# Shaping a Helical Minibinder to a GGDEF Domain-Containing Protein

A phenylalanine in a loop, flanked by leucines on neighbouring helices, marks the binding site on this target, a GGDEF domain-containing protein from an Elusimicrobiota bacterium. The binder was a 63-residue miniprotein that met the site with two helices. All structures and changes in binding described here were computed, and none was confirmed by measurement.

Target sequence: MSIRREWFKRHLEILTQALGTVLGLKGRGEVQASIAALESALEKAFGMNGQLALAFPLEQFLSLALRGEKASPELLDALSRLFTEYAALLESSGRNSEAASARERAAALRAGL

Starting binder: QEYALRILEKLRREFARKLRRAERSNKTAKTKAKEEKLRNILRQIRRFMRKIRRELREEERNN

Computed backbone of the complex, before any changes:
């Protein structure tokens, strides 16, 4: 197994676990904890906090996040789901401009599937 | 990696231009909030660049 394949698997696991944690916390009504968990996962997986992940154009975000590697469909799907949940949480917190940006990103990621 | 630094430097310049334009615009509560948001983004880009430079230095030491 190549180092690149292990890298993708590890990052997919981080994103998948973050989605599970966020959904669990969301089900308990813990919106701020859900946002923190999601933002922590982005930083752990890619080195970018949520603010940068939303501010950067999608192409540059992916180049930085994937370190130049091509995204697998599974990784794009996980990212799209992550930004979908991020948008819902941001909207619940009244951060509507950021929520709109997250929804646009989720849609753009899904279109690349 | 060096590609990441090149991308971040380009983004830093783009956001710096946006900040300069916002600073020249009308001074309202909305434009002041936009300026602060842009300043925060620039701080975060510089922090990310420092992290990548540190990673590159560690790679060079291990070679």
């Amino acid at each position: 197994m190549s180092i690149r394949r292990e890298w993708f698997k590890r990052h997919l696991e981080i994103l998948t676990q973050a989605l599970g944690t966020v959904l669990g916390l969301k089900g308990r009504g813990e919106v701020q904890a859900s946002i923190a968990a999601l933002e922590s996962a982005l930083e752990k997986a890619f080195g970018m906090n949520g603010q940068l992940a939303l501010a950067f154009p999608l192409e540059q975000f992916l180049s930085l996040a994937l370190r130049g590697e091509k995204a697998s469909p599974e990784l794009l799907d996980a990212l799209s789901r992550l930004f979908t949940e991020y948008a819902a949480l941001l909207e619940s917190s009244g951060r509507n401009s950021e929520a709109a940006s997250a929804r646009e990103r989720a849609a753009a990621l899904r279109a690349g599937l | 990696q060096e590609y990441a630094l090149r991308i971040l430097e380009k983004l830093r310049r783009e956001f710096a231009r946006k900040l300069r334009r916002a600073e020249r615009s009308n001074k309202t509560a909305k434009t002041k909030a936009k300026e602060e948001k842009l300043r925060n983004i620039l701080r975060q880009i510089r922090r990310f660049m420092r992290k990548i430079r540190r990673e590159l230095r560690e790679e060079e030491r291990n070679n």

At the start, the binder's first helix laid Ile7, Leu8, Leu11 and Phe15 across the target's surface from Ala55 to Leu64. Its second helix reached from the target's Gly47 to Phe56, using Asn40, Ile41, Gln44, Ile45 and Phe48. Each design below added mutations to the running best, initially this starting binder.

## 1. Gln1Trp + Leu11Tyr

Carrying Gln1Trp + Leu11Tyr, the binder was predicted to bind worse than the running best. Binder Leu11 had rested against the target's Phe56, Pro57 and Gln60, while Gln1 only grazed target Arg67. The variant could not be placed reliably. Tyrosine may have been too bulky and polar for leucine's seat, although the tryptophan could also have contributed.

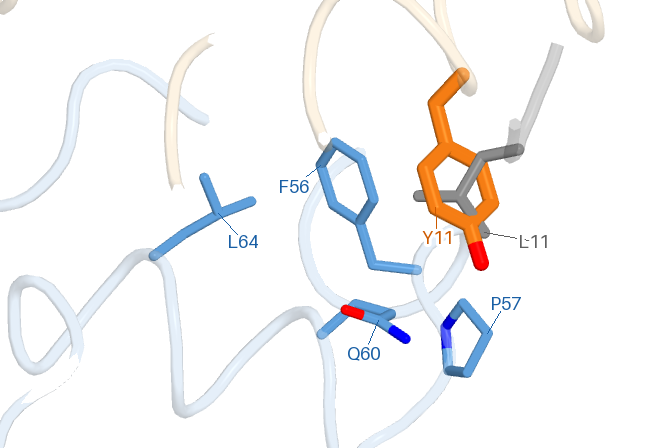
Leu11Tyr is shown with the old side chain in gray, the new one in orange, and target Phe56, Pro57, Gln60 and Leu64 in blue. Dashes in these pictures mark polar contacts in a single prediction; the text counts only contacts that most of the models share.

## 2. Ala4Leu + Gln44Asn

Ala4Leu + Gln44Asn was likely a large improvement, and this design became the running best. Binder Ala4 had scarcely reached target Leu64, whereas leucine lay against both Leu64 and Arg67. On the second helix, the shorter Asn44 kept glutamine's hydrogen bond to target Asn49 and its contact with Leu52, while adding a hydrogen bond to Gln51. The binder's Phe48 and Ile52 also settled against Arg67, whose long side chain offers a nonpolar surface below its charged tip. Either mutation, or both, could account for the gain.

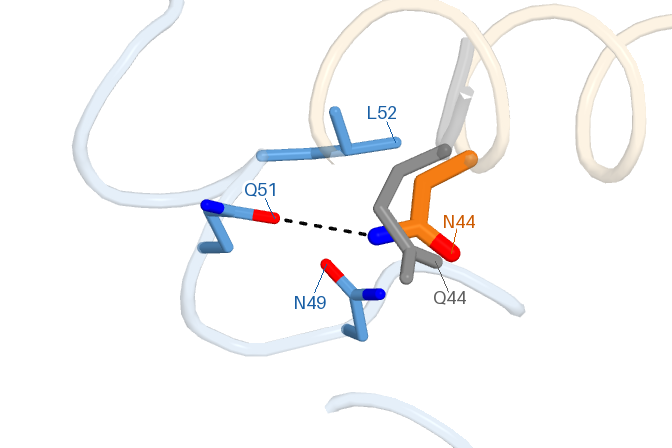
Gln44Asn is shown beside target Asn49, Gln51 and Leu52.

## 3. Leu11Arg + Glu59Leu

With Leu11Arg + Glu59Leu engineered into the binder, the target was expected to find it a much looser partner. Binder Arg11 still touched target Phe56 and hydrogen-bonded to the backbone of Ala55, but gave up Gln60. Despite new contacts elsewhere, binder Phe15 lost target Phe56, and binder Asn44 lost target Asn49. Position 59 made no lasting contact in either form, so a charged side chain disturbing the nonpolar patch seemed the likelier cause.

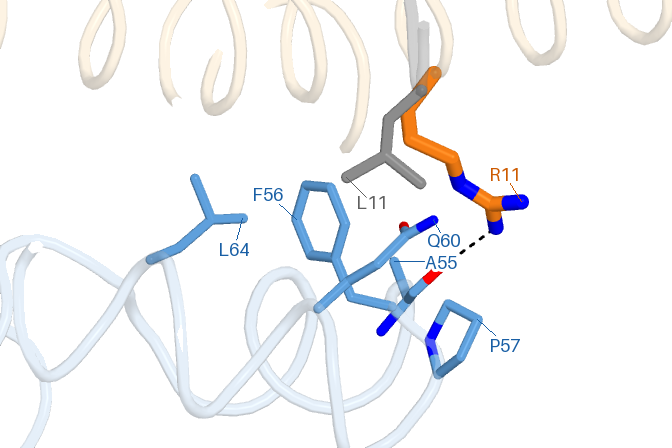
Leu11Arg is shown with target Ala55, Phe56, Pro57, Gln60 and Leu64.

## 4. Gln1Met + Ile45Ala

Predicted binding with Gln1Met + Ile45Ala worsened sharply, and no dependable complex emerged. Binder Ile45 had leaned on target Phe56, while Gln1 had no steady partner. Alanine's lone methyl group probably left a gap beside the aromatic ring.

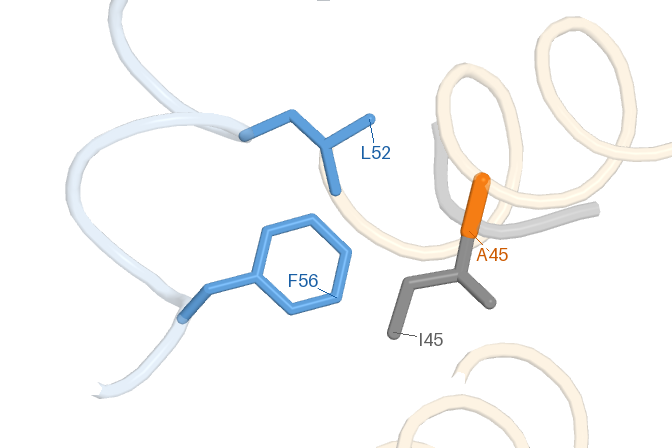
Ile45Ala is shown next to target Leu52 and Phe56.

## 5. Gln1Leu + Glu59Val

With Gln1Leu + Glu59Val, the modelled binder held the target far less firmly. Binder Leu1 gained a contact with target Arg67, and Val59, like the glutamate before it, made no steady contact. Binder Asn44 lost its hydrogen bond to target Asn49, but these changes did not readily explain so large a decline.

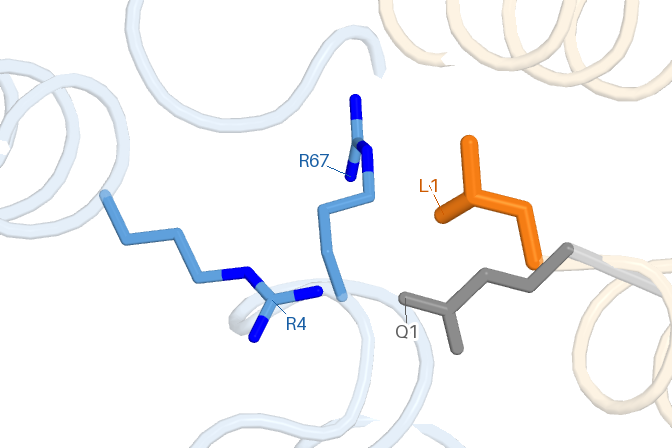
Gln1Leu is shown with target Arg4 and Arg67.

## 6. Glu55Asp + Glu59Asp

Carrying Glu55Asp + Glu59Asp, the binder was predicted to bind worse than the running best. Binder Glu55 had formed a salt bridge with target Arg67, which Asp55 did not keep. Aspartate has the same charge but is one methylene shorter, and presumably fell short. Position 59 remained out of steady contact, though aspartate's poorer helix propensity could have mattered at both positions.

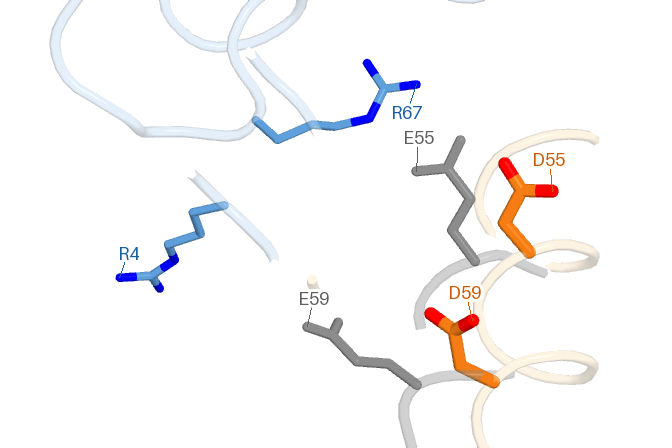
Glu55Asp + Glu59Asp is shown with target Arg4 and Arg67.

## 7. Leu4Ser + Phe48Met

Leu4Ser + Phe48Met was likely a major setback, and the binder's position became uncertain. Binder Phe48 had spanned the target's Gly47, Met48, Leu52, Leu64 and Arg67, and binder Leu4 had shared the last two. Small, polar serine and flexible methionine probably covered this surface poorly, but their effects could not be separated.

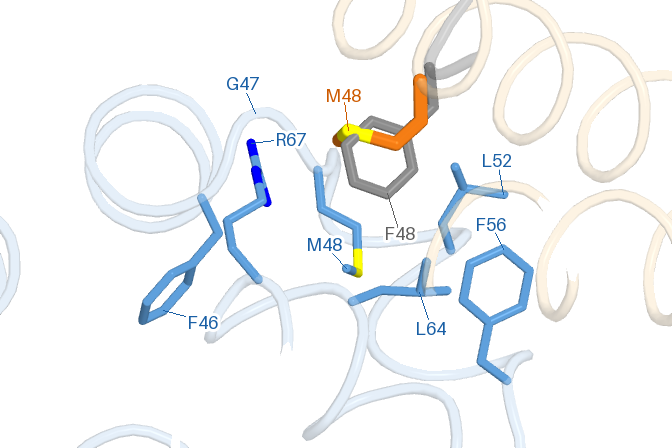
Phe48Met is overlaid on the earlier design's pose, among target Phe46, Gly47, Met48, Leu52, Phe56, Leu64 and Arg67.

## 8. Phe15Met + Ile52Gln

Once Phe15Met + Ile52Gln was introduced, the target was expected to find the binder a far looser partner. Binder Phe15 had covered target Ala55 and Phe56, and binder Ile52 had lain along target Arg67. No trustworthy arrangement was found for the variant. Losing an aromatic ring at one end of the interface and a hydrophobic contact at the other may each have been costly.

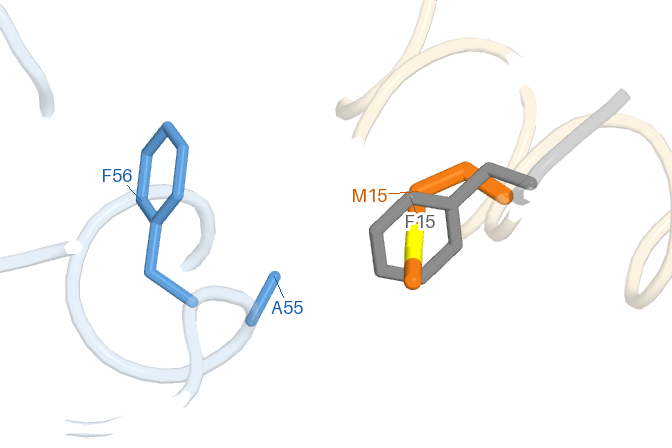
Phe15Met is shown beside target Ala55 and Phe56.

## 9. Phe48Glu + Glu55Lys

Computed binding with Phe48Glu + Glu55Lys worsened greatly, leaving no well-defined complex. The first mutation put a carboxylate where the binder's ring had met largely nonpolar surface. The second replaced the salt-bridge partner of target Arg67 with a like charge. Burial of charge and repulsion were both plausible causes.

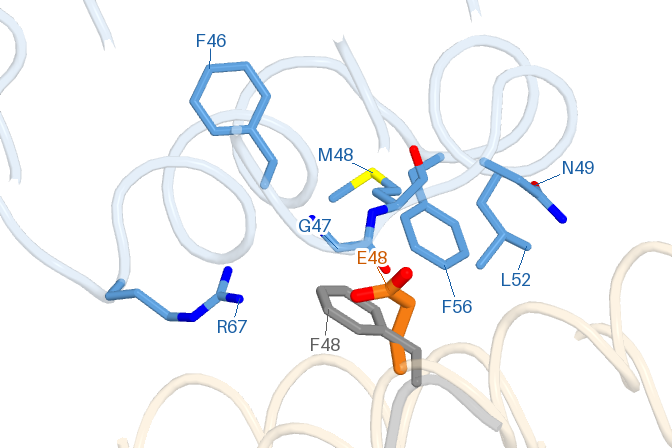
Phe48Glu is overlaid on the earlier design's pose, near target Gly47, Met48, Leu52, Phe56 and Arg67.

## 10. Phe15Leu + Ile41Leu

With Phe15Leu + Ile41Leu, the binder was predicted to hold the target much less firmly. Binder Leu15 no longer kept hold of target Ala55 or Phe56, although binder Leu41 added target Leu52 to its contact with Gln51. Other contacts shifted: binder Arg47 gained a salt bridge to target Glu43, while binder Leu11 and Asn44 lost target Gln60 and Asn49, respectively. Together with design 8, this suggested that position 15 needed the reach of a ring.

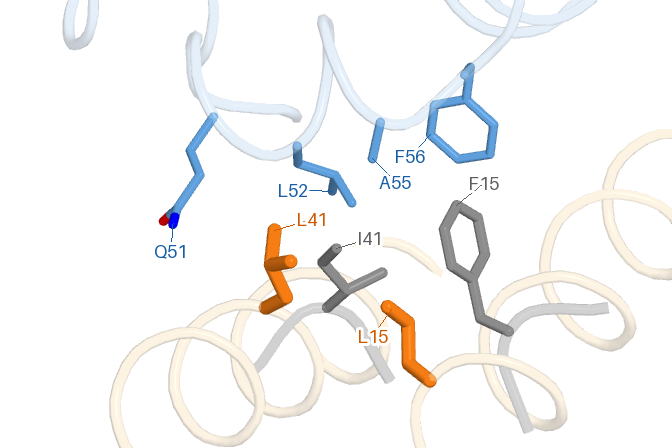
Phe15Leu + Ile41Leu is shown with target Gln51, Leu52, Ala55 and Phe56.

## 11. Leu4Asn + Lys30Ala

Carrying Leu4Asn + Lys30Ala, the binder was expected to bind far worse than the running best, and it could not be positioned with confidence. Binder Lys30 had made no steady contact, so suspicion fell on position 4. Like serine, polar asparagine was probably a poor substitute for leucine against the target's Leu64 and Arg67.

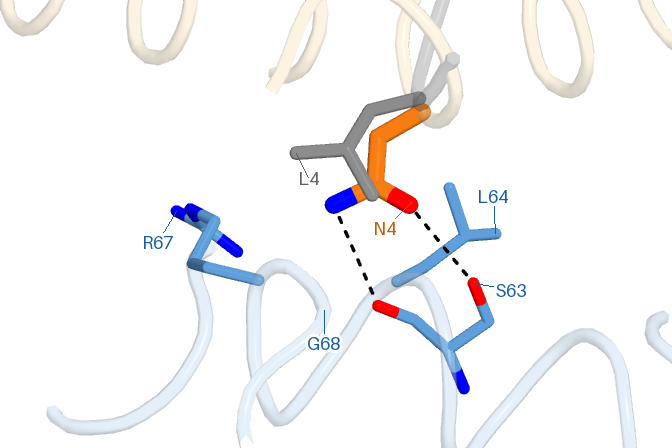
Leu4Asn is shown with target Ser63, Leu64, Arg67 and Gly68.

## 12. Gln1Glu + Lys37Gln

Gln1Glu + Lys37Gln was likely a setback. Binder position 1 still had no steady partner, and position 37 only brushed target Gln51 before and after. Both mutations made the binder's charge less positive, but the contacts offered no explanation.

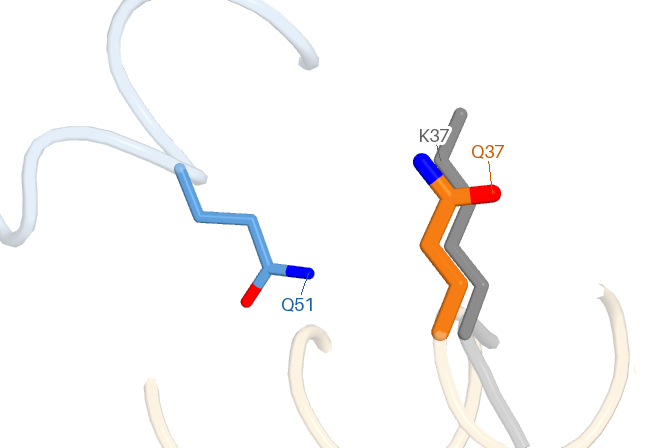
Lys37Gln is shown near target Gln51.

## 13. Gln1Lys + Ile45Gln

With Gln1Lys + Ile45Gln built in, the target was predicted to find the binder a much looser partner, and their arrangement was unresolved. Binder Gln1 had no lasting contact to lose. At position 45, glutamine offered more length than alanine had, but its polar amide probably suited target Phe56 less well than isoleucine's hydrocarbon.

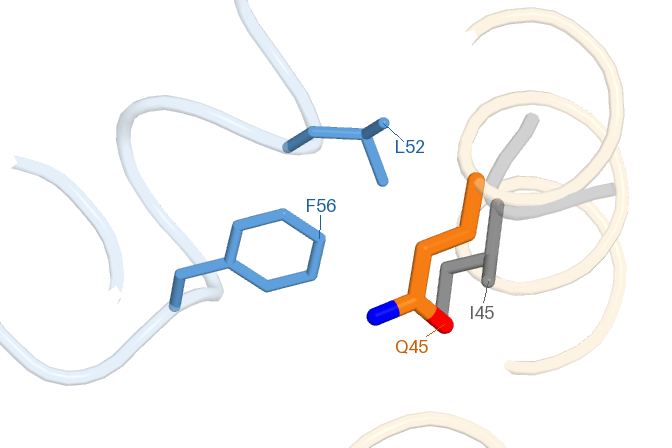
Ile45Gln is overlaid on the earlier design's pose, beside target Leu52 and Phe56.

## 14. Ile7His + Lys37Arg

Modelled binding with Ile7His + Lys37Arg worsened markedly, and no reliable placement was obtained. Binder Ile7 had nestled against target Gln60 and Leu64, whereas Lys37 had merely skimmed target Gln51. Since arginine preserved the charge, histidine's flat, polar ring was the more probable liability.

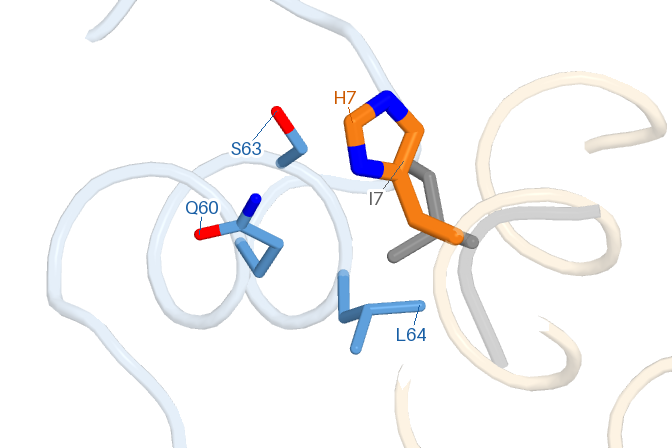
Ile7His is overlaid on the earlier design's pose, with target Gln60, Ser63 and Leu64.

## 15. Tyr3Glu + Phe48Met

With Tyr3Glu + Phe48Met, the binder was expected to hold the target far less firmly, and its orientation was uncertain. Binder Tyr3 had made only glancing contact with target Ser63. This time Leu4 was intact, which strengthened the inference from design 7 that methionine could not replace the broad ring of binder Phe48.

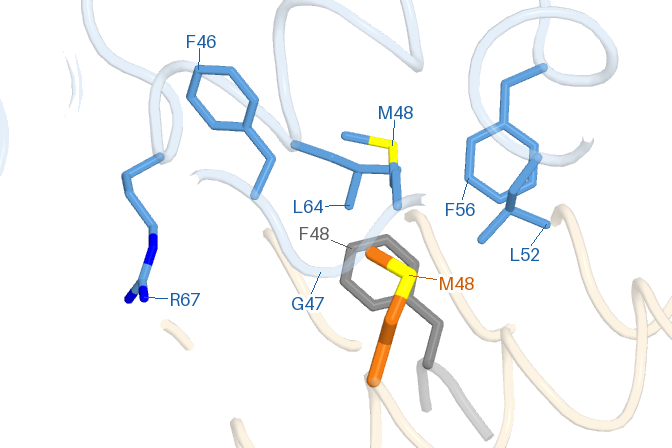
Phe48Met is shown among target Phe46, Gly47, Met48, Leu52, Phe56, Leu64 and Arg67.

## 16. Asn44Thr + Glu59Arg

Carrying Asn44Thr + Glu59Arg, the binder was predicted to bind far worse than the running best, with no convincing complex. Binder Asn44 had hydrogen-bonded to target Asn49 and Gln51 and rested on Leu52. Short, branched threonine probably could not reproduce the amide's geometry. Binder Glu59 had no steady contact, yet reversing its charge could also have contributed.

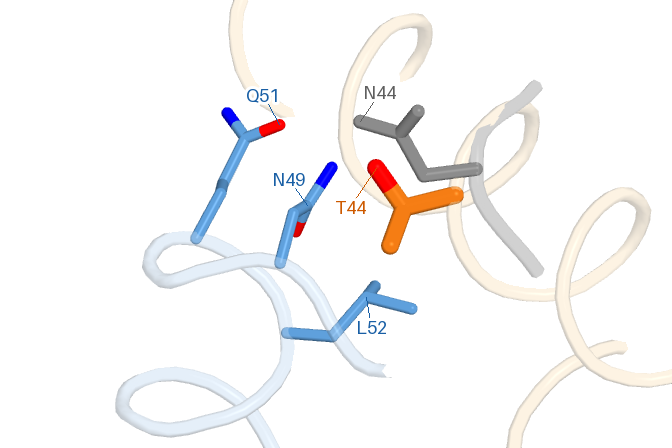
Asn44Thr is overlaid on the earlier design's pose, beside target Asn49, Gln51 and Leu52.

## 17. Asn40Ser + Ile45Met

Asn40Ser + Ile45Met was likely an improvement, and this design became the running best. Binder Asn40 had by now only grazed target Gln51, whereas serine hydrogen-bonded to it. Binder Met45 kept target Phe56 and also reached Leu52, as a longer, flexible, nonpolar side chain might. The binder's Leu11 and Ile41 regained target Pro57 and Ala55, respectively. Neither mutation was tested alone.

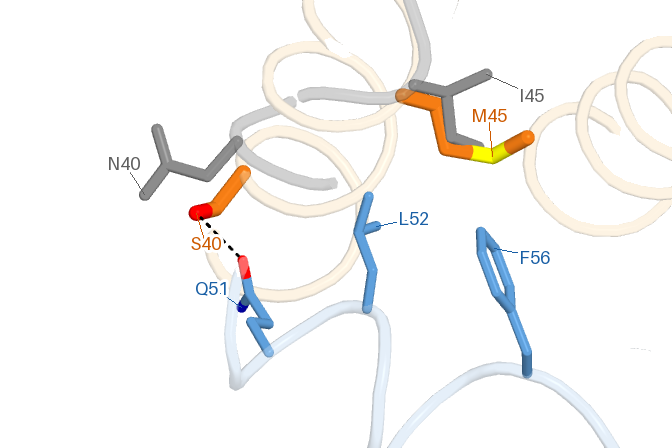
Asn40Ser + Ile45Met is shown with target Gln51, Leu52 and Phe56.

## 18. Leu4Tyr + Met45Tyr

With Leu4Tyr + Met45Tyr in place, the target was expected to find the binder a far looser partner, and no secure fit emerged. Binder Leu4 had lain against target Leu64 and Arg67, and binder Met45 against target Leu52 and Phe56. A rigid, hydroxyl-bearing ring may have crowded either site.

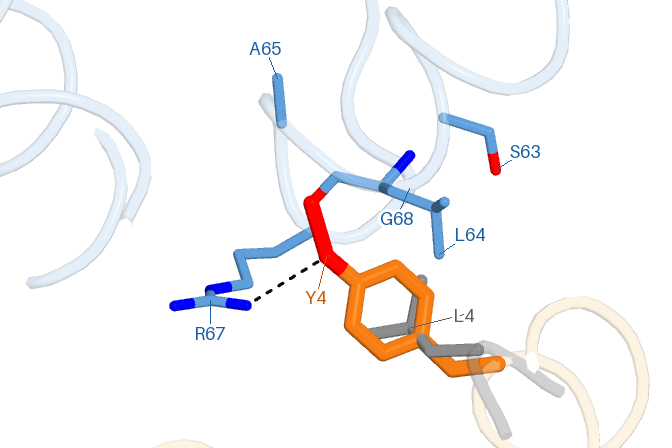
Leu4Tyr is shown with target Ser63, Leu64, Ala65, Arg67 and Gly68.

## The final binder and what the target wants

The overall best was design 17, which carried Ala4Leu + Asn40Ser + Gln44Asn + Ile45Met. It was predicted to bind far better than the starting binder, through a confidently modelled interface.

Final binder: QEYLLRILEKLRREFARKLRRAERSNKTAKTKAKEEKLRSILRNMRRFMRKIRRELREEERNN

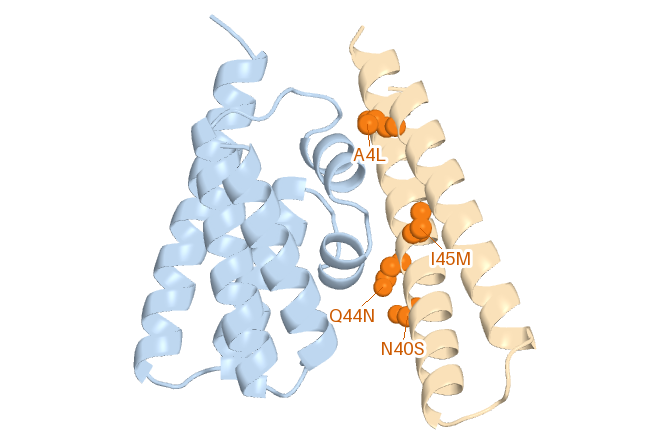
The final complex is shown with the target in pale blue, the binder in pale orange, and side chains that differ from the start as orange spheres.

Because mutations came in pairs, preferences at single positions remain inferences. The predictions favored a close-fitting hydrophobic face around the target's Leu52, Phe56 and Leu64, built from aliphatic side chains at binder positions 4, 7, 8, 11 and 41 and methionine at 45. They favored phenylalanine at binder position 15, over target Ala55 and Phe56, and at 48, between target Met48 and Arg67.

At the rim, they favored short hydrogen-bonding side chains, binder Ser40 and Asn44, facing target Gln51. Target Arg67 was best met with both nonpolar contact, from binder Leu4, Phe48 and Ile52, and a full-length glutamate at binder position 55.

The predictions argued against polar or charged residues in the hydrophobic face, alanine at 45, tyrosine at 4, 11 or 45, and replacing either phenylalanine with an aliphatic side chain. They also gave no support to changing binder positions 1 or 59, even though these lay outside the steady interface.